Student: The target is a response regulator receiver protein from Cytophagales, or possibly one domain of it: MKILKYICIVDDQADLRFLLQKLFALSYPNHPVRLFENGQALLNELAHAEVLPALILMDRHMPILDGYQTLIQLKQHETYQPIPVVMMSAEASLAEVRALYRAGTNSFVRKQVDFGAQMEMVSQVGKYWLETNQTE

The starting design is this minibinder: SRRRAEIKRLIELLLEDWPDVRGRDRRRIDRAARALERAADDPARRDRAVDAFVDELRRYPSPGVSSPYGFSMIRQVLRNIP

Predicted structure:
Amino acid sequence: MKILKYICIVDDQADLRFLLQKLFALSYPNHPVRLFENGQALLNELAHAEVLPALILMDRHMPILDGYQTLIQLKQHETYQPIPVVMMSAEASLAEVRALYRAGTNSFVRKQVDFGAQMEMVSQVGKYWLETNQTE
Amino acid sequence: SRRRAEIKRLIELLLEDWPDVRGRDRRRIDRAARALERAADDPARRDRAVDAFVDELRRYPSPGVSSPYGFSMIRQVLRNIP
Repeated sequence: MKILKYICIVDDQADLRFLLQKLFALSYPNHPVRLFENGQALLNELAHAEVLPALILMDRHMPILDGYQTLIQLKQHETYQPIPVVMMSAEASLAEVRALYRAGTNSFVRKQVDFGAQMEMVSQVGKYWLETNQTE
Repeated sequence: SRRRAEIKRLIELLLEDWPDVRGRDRRRIDRAARALERAADDPARRDRAVDAFVDELRRYPSPGVSSPYGFSMIRQVLRNIP
């Protein structure tokens, strides 16, 4: 079994981190999943990482260091700038979404109320960002 | 069936967060898990089996699941595997 680059899930809601971890593990078992409670925890891990993640899936609204500020720091950092970042939010205006793209997010997904739709979101994110890099 | 296999795999992934449940308590969880797997293709049976399985899990501490919302999310996912 080939072990591929890990996925980072950054969200302050413990139950959502747990669920997303299991859904990605179900669909993409060769990509280890690492969980972070906020943007600062993610940045601390990256500073010590020998291998960069394949994907960062990150909540917009978090305590300590929120997703927008974390995104800016990632994309201003020469080493981390190439890492794909998918931003999540329950709600976002068109202006907010445009600001995320200007800051460098690679895509944006809405947090789902329906957990069947959450499974579909995991599939779409994985297909685009993980399968094009690993199955081809 | 493919749905049954995915439910079985998700159960296995979930149970990684309950490693310290052993003996009679583990057998009770495993019995509920197998009942859920067998019910995978019958929606009404699956709904009831999901509830029974999650009710067993809720009896024990888990580092990953901390709230009624977490267990509600687990129910929803298990009920809706296509």

How does it sit?

Tutor: The structures and binding outcomes here are all computed, never measured. From the binder's first helix, Arg9 and Leu13 rest against target Leu26, while Leu14 and Asp17 meet target Phe18. Binder Asp17 also forms a salt bridge with target Lys22. Binder Ser66, Ser67 and Gly70 hydrogen-bond to target Asp15, and the fourth helix and tail cover target Phe18, Leu19, Phe115 and Met119. Each round is compared with the reference, the best design so far.

Student: The first round swaps in p.Leu10Glu, p.Ser67Glu and p.Gln76Lys on the binder. Leu10 grazes target Lys22 and Leu26, Ser67 bonds to target Asp15, and Gln76 leans on target Phe115. Does this weaken the predicted interaction?

Tutor: Yes, greatly, and no reliable placement emerges. Glu67 may repel target Asp15, but the three swaps cannot be separated.

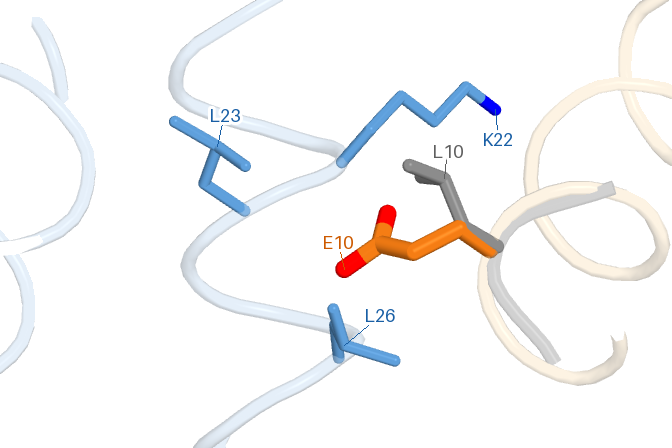
The p.Leu10Glu swap, overlaid on the earlier pose near target Lys22, Leu23 and Leu26, with the old side chain gray, the new one orange and target residues blue. Each close-up shows one of several predicted models, with close polar atoms joined by dashes; the text counts only contacts that most of the models share.

Student: Next come p.Asp17Ser, p.Val65Ala and p.Gln76Glu. Asp17 pairs with target Lys22 and, like Val65, touches target Phe18; Gln76 meets target Phe115. In what direction, if any, would predicted binding move?

Tutor: Sharply downward, with no dependable pose. Serine cannot form the salt bridge and alanine offers less nonpolar surface, so either could contribute.

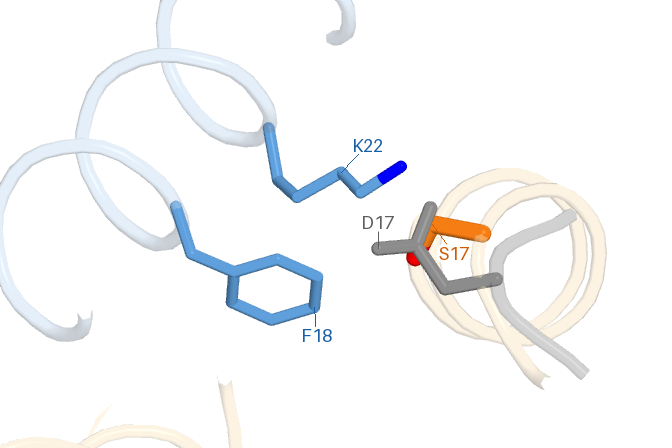
The p.Asp17Ser swap, overlaid on the earlier pose beside target Phe18 and Lys22.

Student: Binder Glu16 only brushes target Lys22. Is the p.Glu16His variant predicted to bind more tightly than the reference?

Tutor: No, binding is predicted to be weaker. His16 makes no consistent target contact. Perhaps even a loosely placed negative charge helps near that lysine.

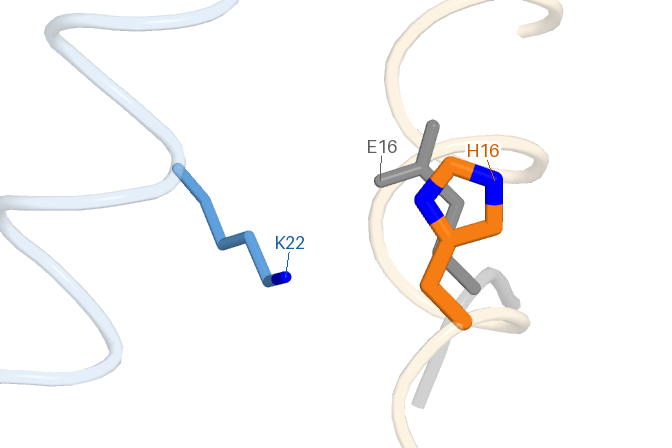
The p.Glu16His swap near target Lys22.

Student: Take p.Arg9Glu, p.Asp17Ser and p.Val65Pro. Arg9 lies against target Leu26, the other two touch target Phe18, and Asp17 holds the salt bridge. Do they weaken the modelled interaction?

Tutor: Yes, severely, and the binder's position becomes uncertain. Losing the bridge is again a suspect, though proline could also distort the loop.

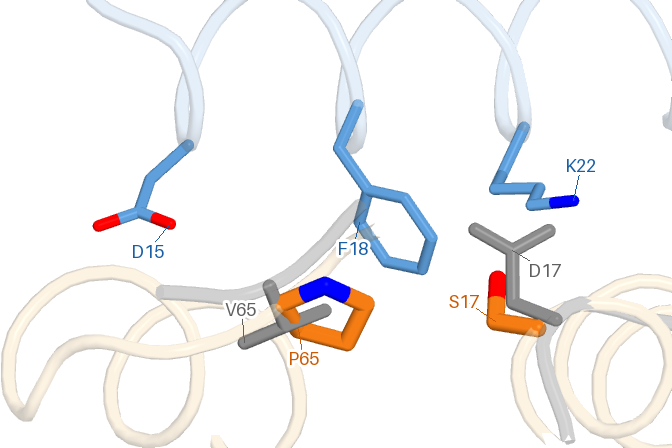
The p.Asp17Ser and p.Val65Pro swaps, overlaid on the earlier pose with target Asp15, Phe18 and Lys22.

Student: What about p.Arg9Gln, p.Leu14Arg and p.Ile81Val? The old residues touch target Leu26, Phe18 and Met119, respectively. Which way would predicted binding go?

Tutor: Far downward, without a trustworthy pose. Arginine may sit poorly so near target Lys22, and valine has less reach, but neither is tested alone.

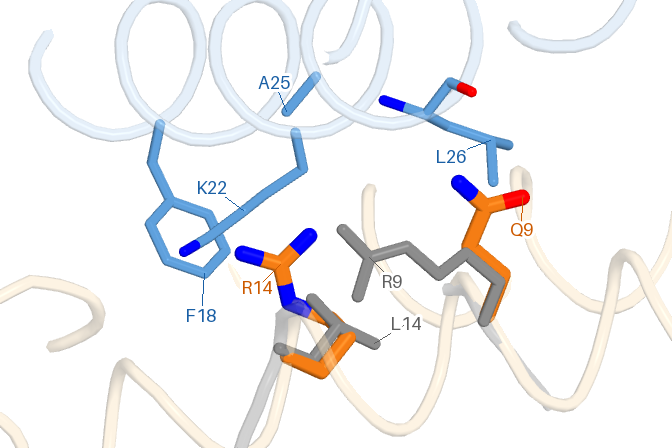
The p.Leu14Arg and p.Arg9Gln swaps, overlaid on the earlier pose with target Phe18, Lys22, Ala25 and Leu26.

Student: Now p.Gly70Ile, p.Val77Ala and p.Ile81Leu. Gly70's backbone bonds to target Asp15, Val77 touches target Leu19 and Met119, and Ile81 also meets that methionine. Is this variant expected to bind more tightly?

Tutor: Yes, it is predicted to bind more tightly, and it becomes the reference with all three swaps. Ile70 covers target Asp15, Phe18 and Leu19, Ala77 meets target Phe115, and Leu81 skims target Leu26. Binder Met73 gains target Asp114, while binder Ser66 loses its hydrogen bond. Added nonpolar contact at 70 may help, but this round cannot divide the credit.

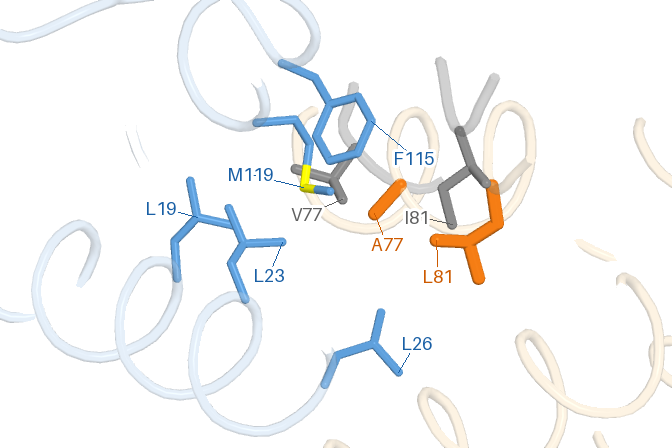
The p.Val77Ala and p.Ile81Leu swaps among target Leu19, Leu23, Leu26, Phe115 and Met119.

Student: Then p.Asp17Ser, p.Ile70Gly and p.Ala77Ile. Asp17 meets target Phe18 and Lys22, and the other two have the contacts you just described. Does the predicted interaction weaken?

Tutor: Yes, greatly. Ser17 still touches target Phe18 but loses the salt bridge, and Gly70 hardly reaches target Asp15. Ile77 adds target Leu19 and Leu23, and Ser66 regains its bond, but these apparently cannot compensate.

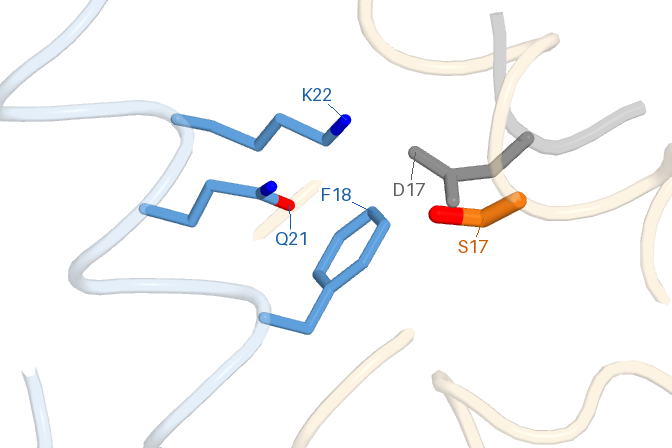
The p.Asp17Ser swap beside target Phe18, Gln21 and Lys22.

Student: Consider p.Gly64Glu, p.Ser67Lys and p.Asn80Thr. Gly64 brushes target Ala14 and Asp15, Ser67 bonds to that aspartate, and Asn80 touches target Phe115. Where does predicted binding move?

Tutor: Downward. Glu64 finds no lasting contact, and Thr80 stays against target Phe115. Lys67 touches target Asp15 without a hydrogen bond or salt bridge, so the opposite charge may offer little here.

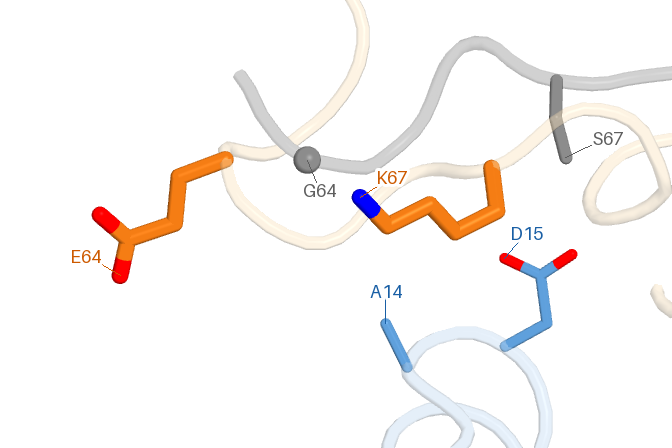
The p.Ser67Lys and p.Gly64Glu swaps near target Ala14 and Asp15, with the old binder overlaid on the new pose.

Student: Binder Met73 lies against target Leu19, Asp114 and Phe115. Is p.Met73Ser predicted to bind more tightly?

Tutor: Yes, the prediction is tighter, and this is the new reference. Ser73 only grazes target Asp15 and Leu19. However, binder Leu14 now meets target Lys22, and binder Leu81 and Pro82 reach target Met119. The smaller side chain may let the binder settle differently, outweighing the loss of Val65's contact and Ser67's hydrogen bond.

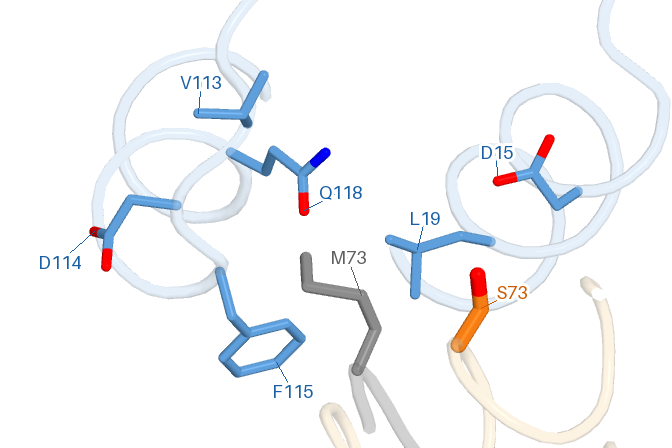
The p.Met73Ser swap with target Asp15, Leu19, Val113, Asp114, Phe115 and Gln118.

Student: Binder Leu81 now spans target Leu26 and Met119. Does p.Leu81Ile weaken the modelled interaction?

Tutor: Yes, it does. Ile81 only skims target Leu26, Phe115 and Met119, and binder Tyr69 loses its contact with target Asp15. Isoleucine branches nearer the backbone, which probably fits this patch less well.

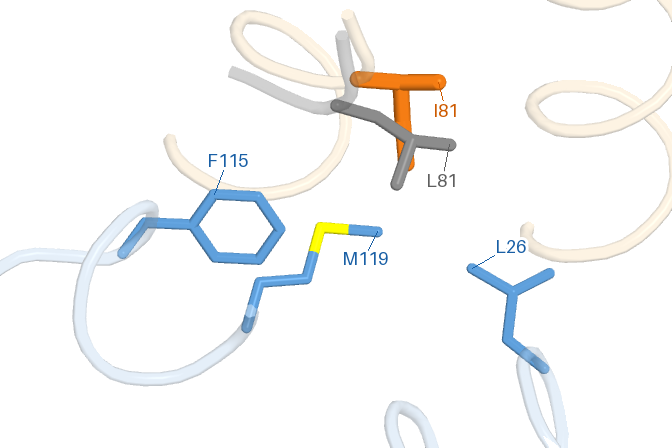
The p.Leu81Ile swap near target Leu26, Phe115 and Met119.

Student: With Leu81 on those same two target residues, in what direction would p.Leu81Glu move predicted binding?

Tutor: Steeply downward. The pose shifts, Glu81 merely brushes target Phe115, and binder Leu14, Tyr69 and Pro82 lose contacts. A charged group probably suits this oily surface badly.

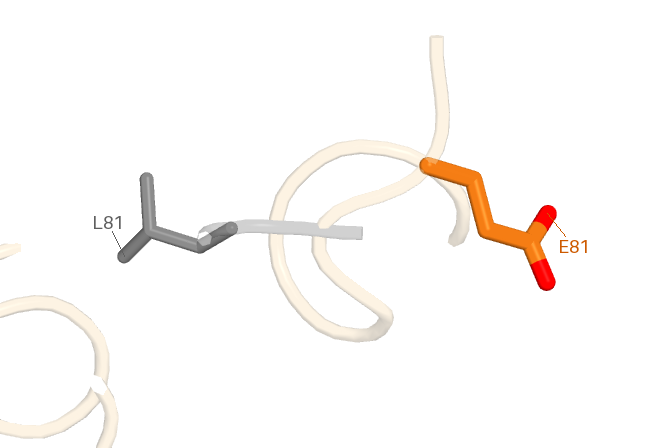
The p.Leu81Glu swap, with the old binder overlaid on the new pose.

Student: Binder Leu14 touches target Phe18 and Lys22. Is the p.Leu14Ile variant expected to bind more tightly?

Tutor: Yes, predicted binding tightens, and this becomes the reference. Ile14 only grazes target Lys22, so its own contacts do not explain the gain. Binder Ser73 now hydrogen-bonds to the backbone of target Asp15, which suggests a subtle reseating.

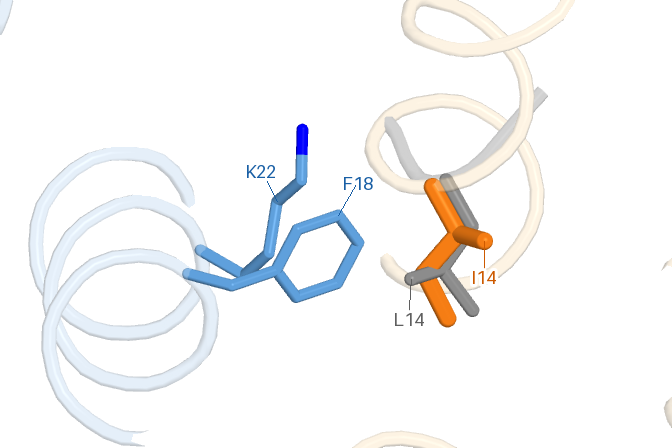
The p.Leu14Ile swap beside target Phe18 and Lys22.

Student: Binder Leu81 still rests on target Leu26 and Met119. Does p.Leu81Ala weaken the predicted interaction?

Tutor: Yes, drastically, leaving no convincing pose. Alanine is nonpolar but presumably too short to span the patch.

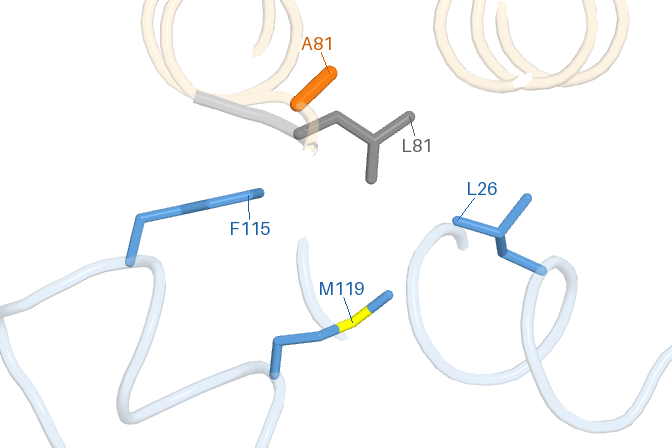
The p.Leu81Ala swap with target Leu26, Phe115 and Met119.

Student: Next are p.Leu10Trp, p.Leu13Glu and p.Asn80Leu. Leu10 grazes target Lys22 and Leu26. Leu13 touches target Ala25 and Leu26, and has a backbone hydrogen bond with target Lys22. Asn80 meets target Phe115. Which way does predicted binding move?

Tutor: Far downward, although Trp10 contacts target Lys22, Leu23, Leu26 and Phe115, and Glu13 adds a salt bridge to the lysine. Glu13 loses target Ala25, Leu80 has no regular partner, and Ser73's bond disappears. The new contacts may come at the expense of the overall fit.

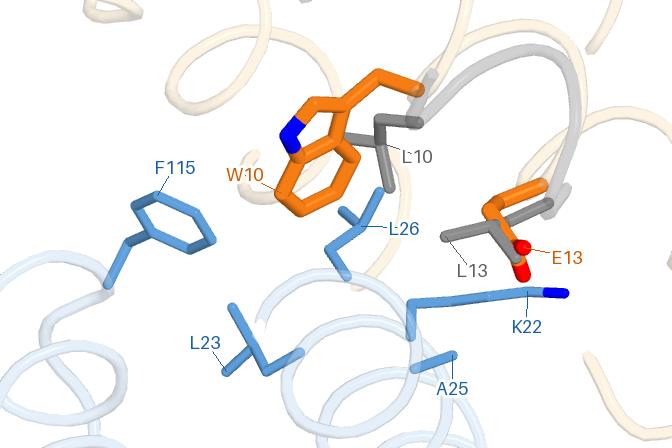
The p.Leu13Glu and p.Leu10Trp swaps with target Lys22, Leu23, Ala25, Leu26 and Phe115.

Student: Take p.Glu6Pro, p.Ile14Phe and p.Ala77Gly. Glu6 brushes target Leu26, Ile14 brushes target Lys22, and Ala77 sits against target Phe115. Is tighter binding predicted?

Tutor: No, it is predicted to be much weaker. Phe14 lies against target Phe18 and Lys22, while Pro6 and Gly77 make only glancing contact. Proline and glycine tend to destabilize helices, so the phenylalanine need not be the cause.

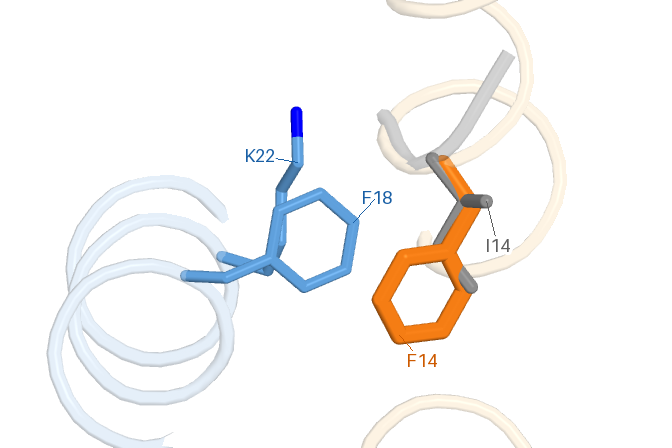
The p.Ile14Phe swap beside target Phe18 and Lys22.

Student: Binder Ile70 now covers target Ala14, Asp15 and Phe18. Does p.Ile70Gly alone weaken the modelled interaction?

Tutor: Yes, greatly. Gly70 scarcely reaches target Asp15, and binder Pro82 loses target Met119, though binder Val65 regains target Phe18. This isolates Ile70's value, which probably comes from covering that surface and perhaps from steadying the helix.

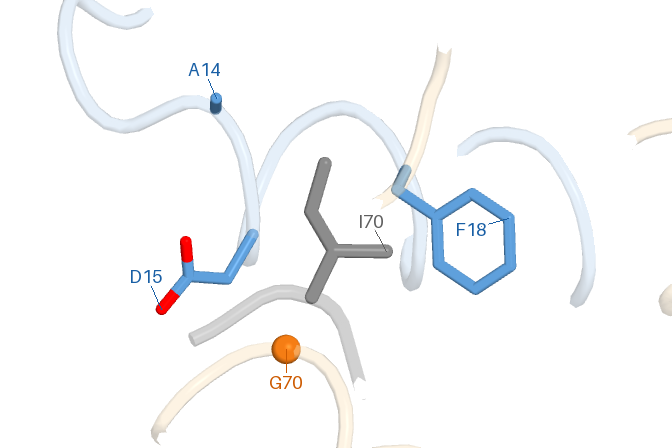
The p.Ile70Gly swap with target Ala14, Asp15 and Phe18.

Student: What about p.Leu10Tyr, p.Ile70Lys and p.Ala77Trp? Leu10 grazes target Lys22 and Leu26, Ile70 covers the same patch, and Ala77 meets target Phe115. Where would predicted binding go?

Tutor: Sharply downward, and the placement is unreliable. Lysine may be a poor substitute against target Phe18, and the aromatic rings may crowd the interface, but no single swap can be blamed.

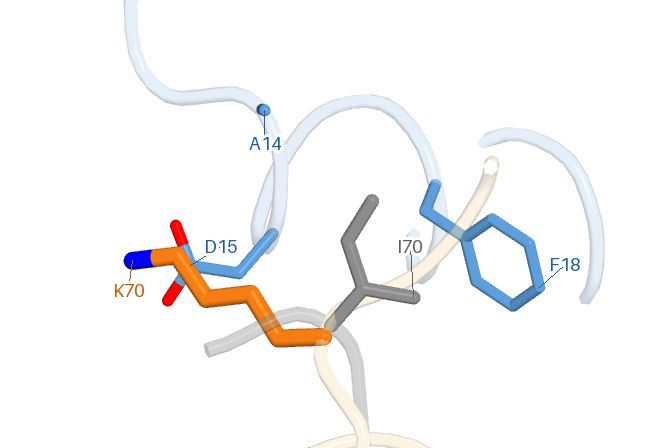
The p.Ile70Lys swap, overlaid on the earlier pose with target Ala14, Asp15 and Phe18.

Student: Which design is best overall?

Tutor: The one carrying p.Leu14Ile, p.Gly70Ile, p.Met73Ser, p.Val77Ala and p.Ile81Leu. It is predicted to bind far better than the start, with a confidently modelled interface: SRRRAEIKRLIELILEDWPDVRGRDRRRIDRAARALERAADDPARRDRAVDAFVDELRRYPSPGVSSPYIFSSIRQALRNLP

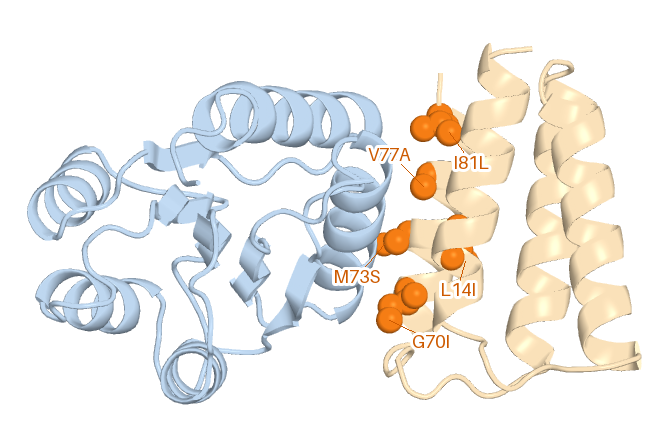
The whole final complex, with the target pale blue, the binder pale orange and side chains that differ from the start as orange spheres.

Student: So what does this target want from a binder?

Tutor: The predictions favor two well-fitted nonpolar anchors: binder Ile70 against target Ala14, Asp15 and Phe18, and binder Leu81 across target Leu26 and Met119. They prefer a small serine to methionine at binder position 73, where it can bond to the target backbone, and isoleucine to leucine at 14.

They also favor an acidic residue at binder position 16 and support keeping Asp17 opposite target Lys22 and Ala77 against target Phe115, though those two never change alone. Binder Arg9 and Leu13 on target Leu26, Tyr69 on target Asp15, Ile74 on target Phe18, Asn80 on target Phe115 and Pro82 on target Met119 complete the interface.

The predictions argue against glycine at 70 and against a short, charged or beta-branched side chain at 81. Large aromatics and helix-breaking residues appear only in combinations that fare poorly, so they call for caution. Extra contacts alone do not ensure better predicted binding; fit seems to matter more.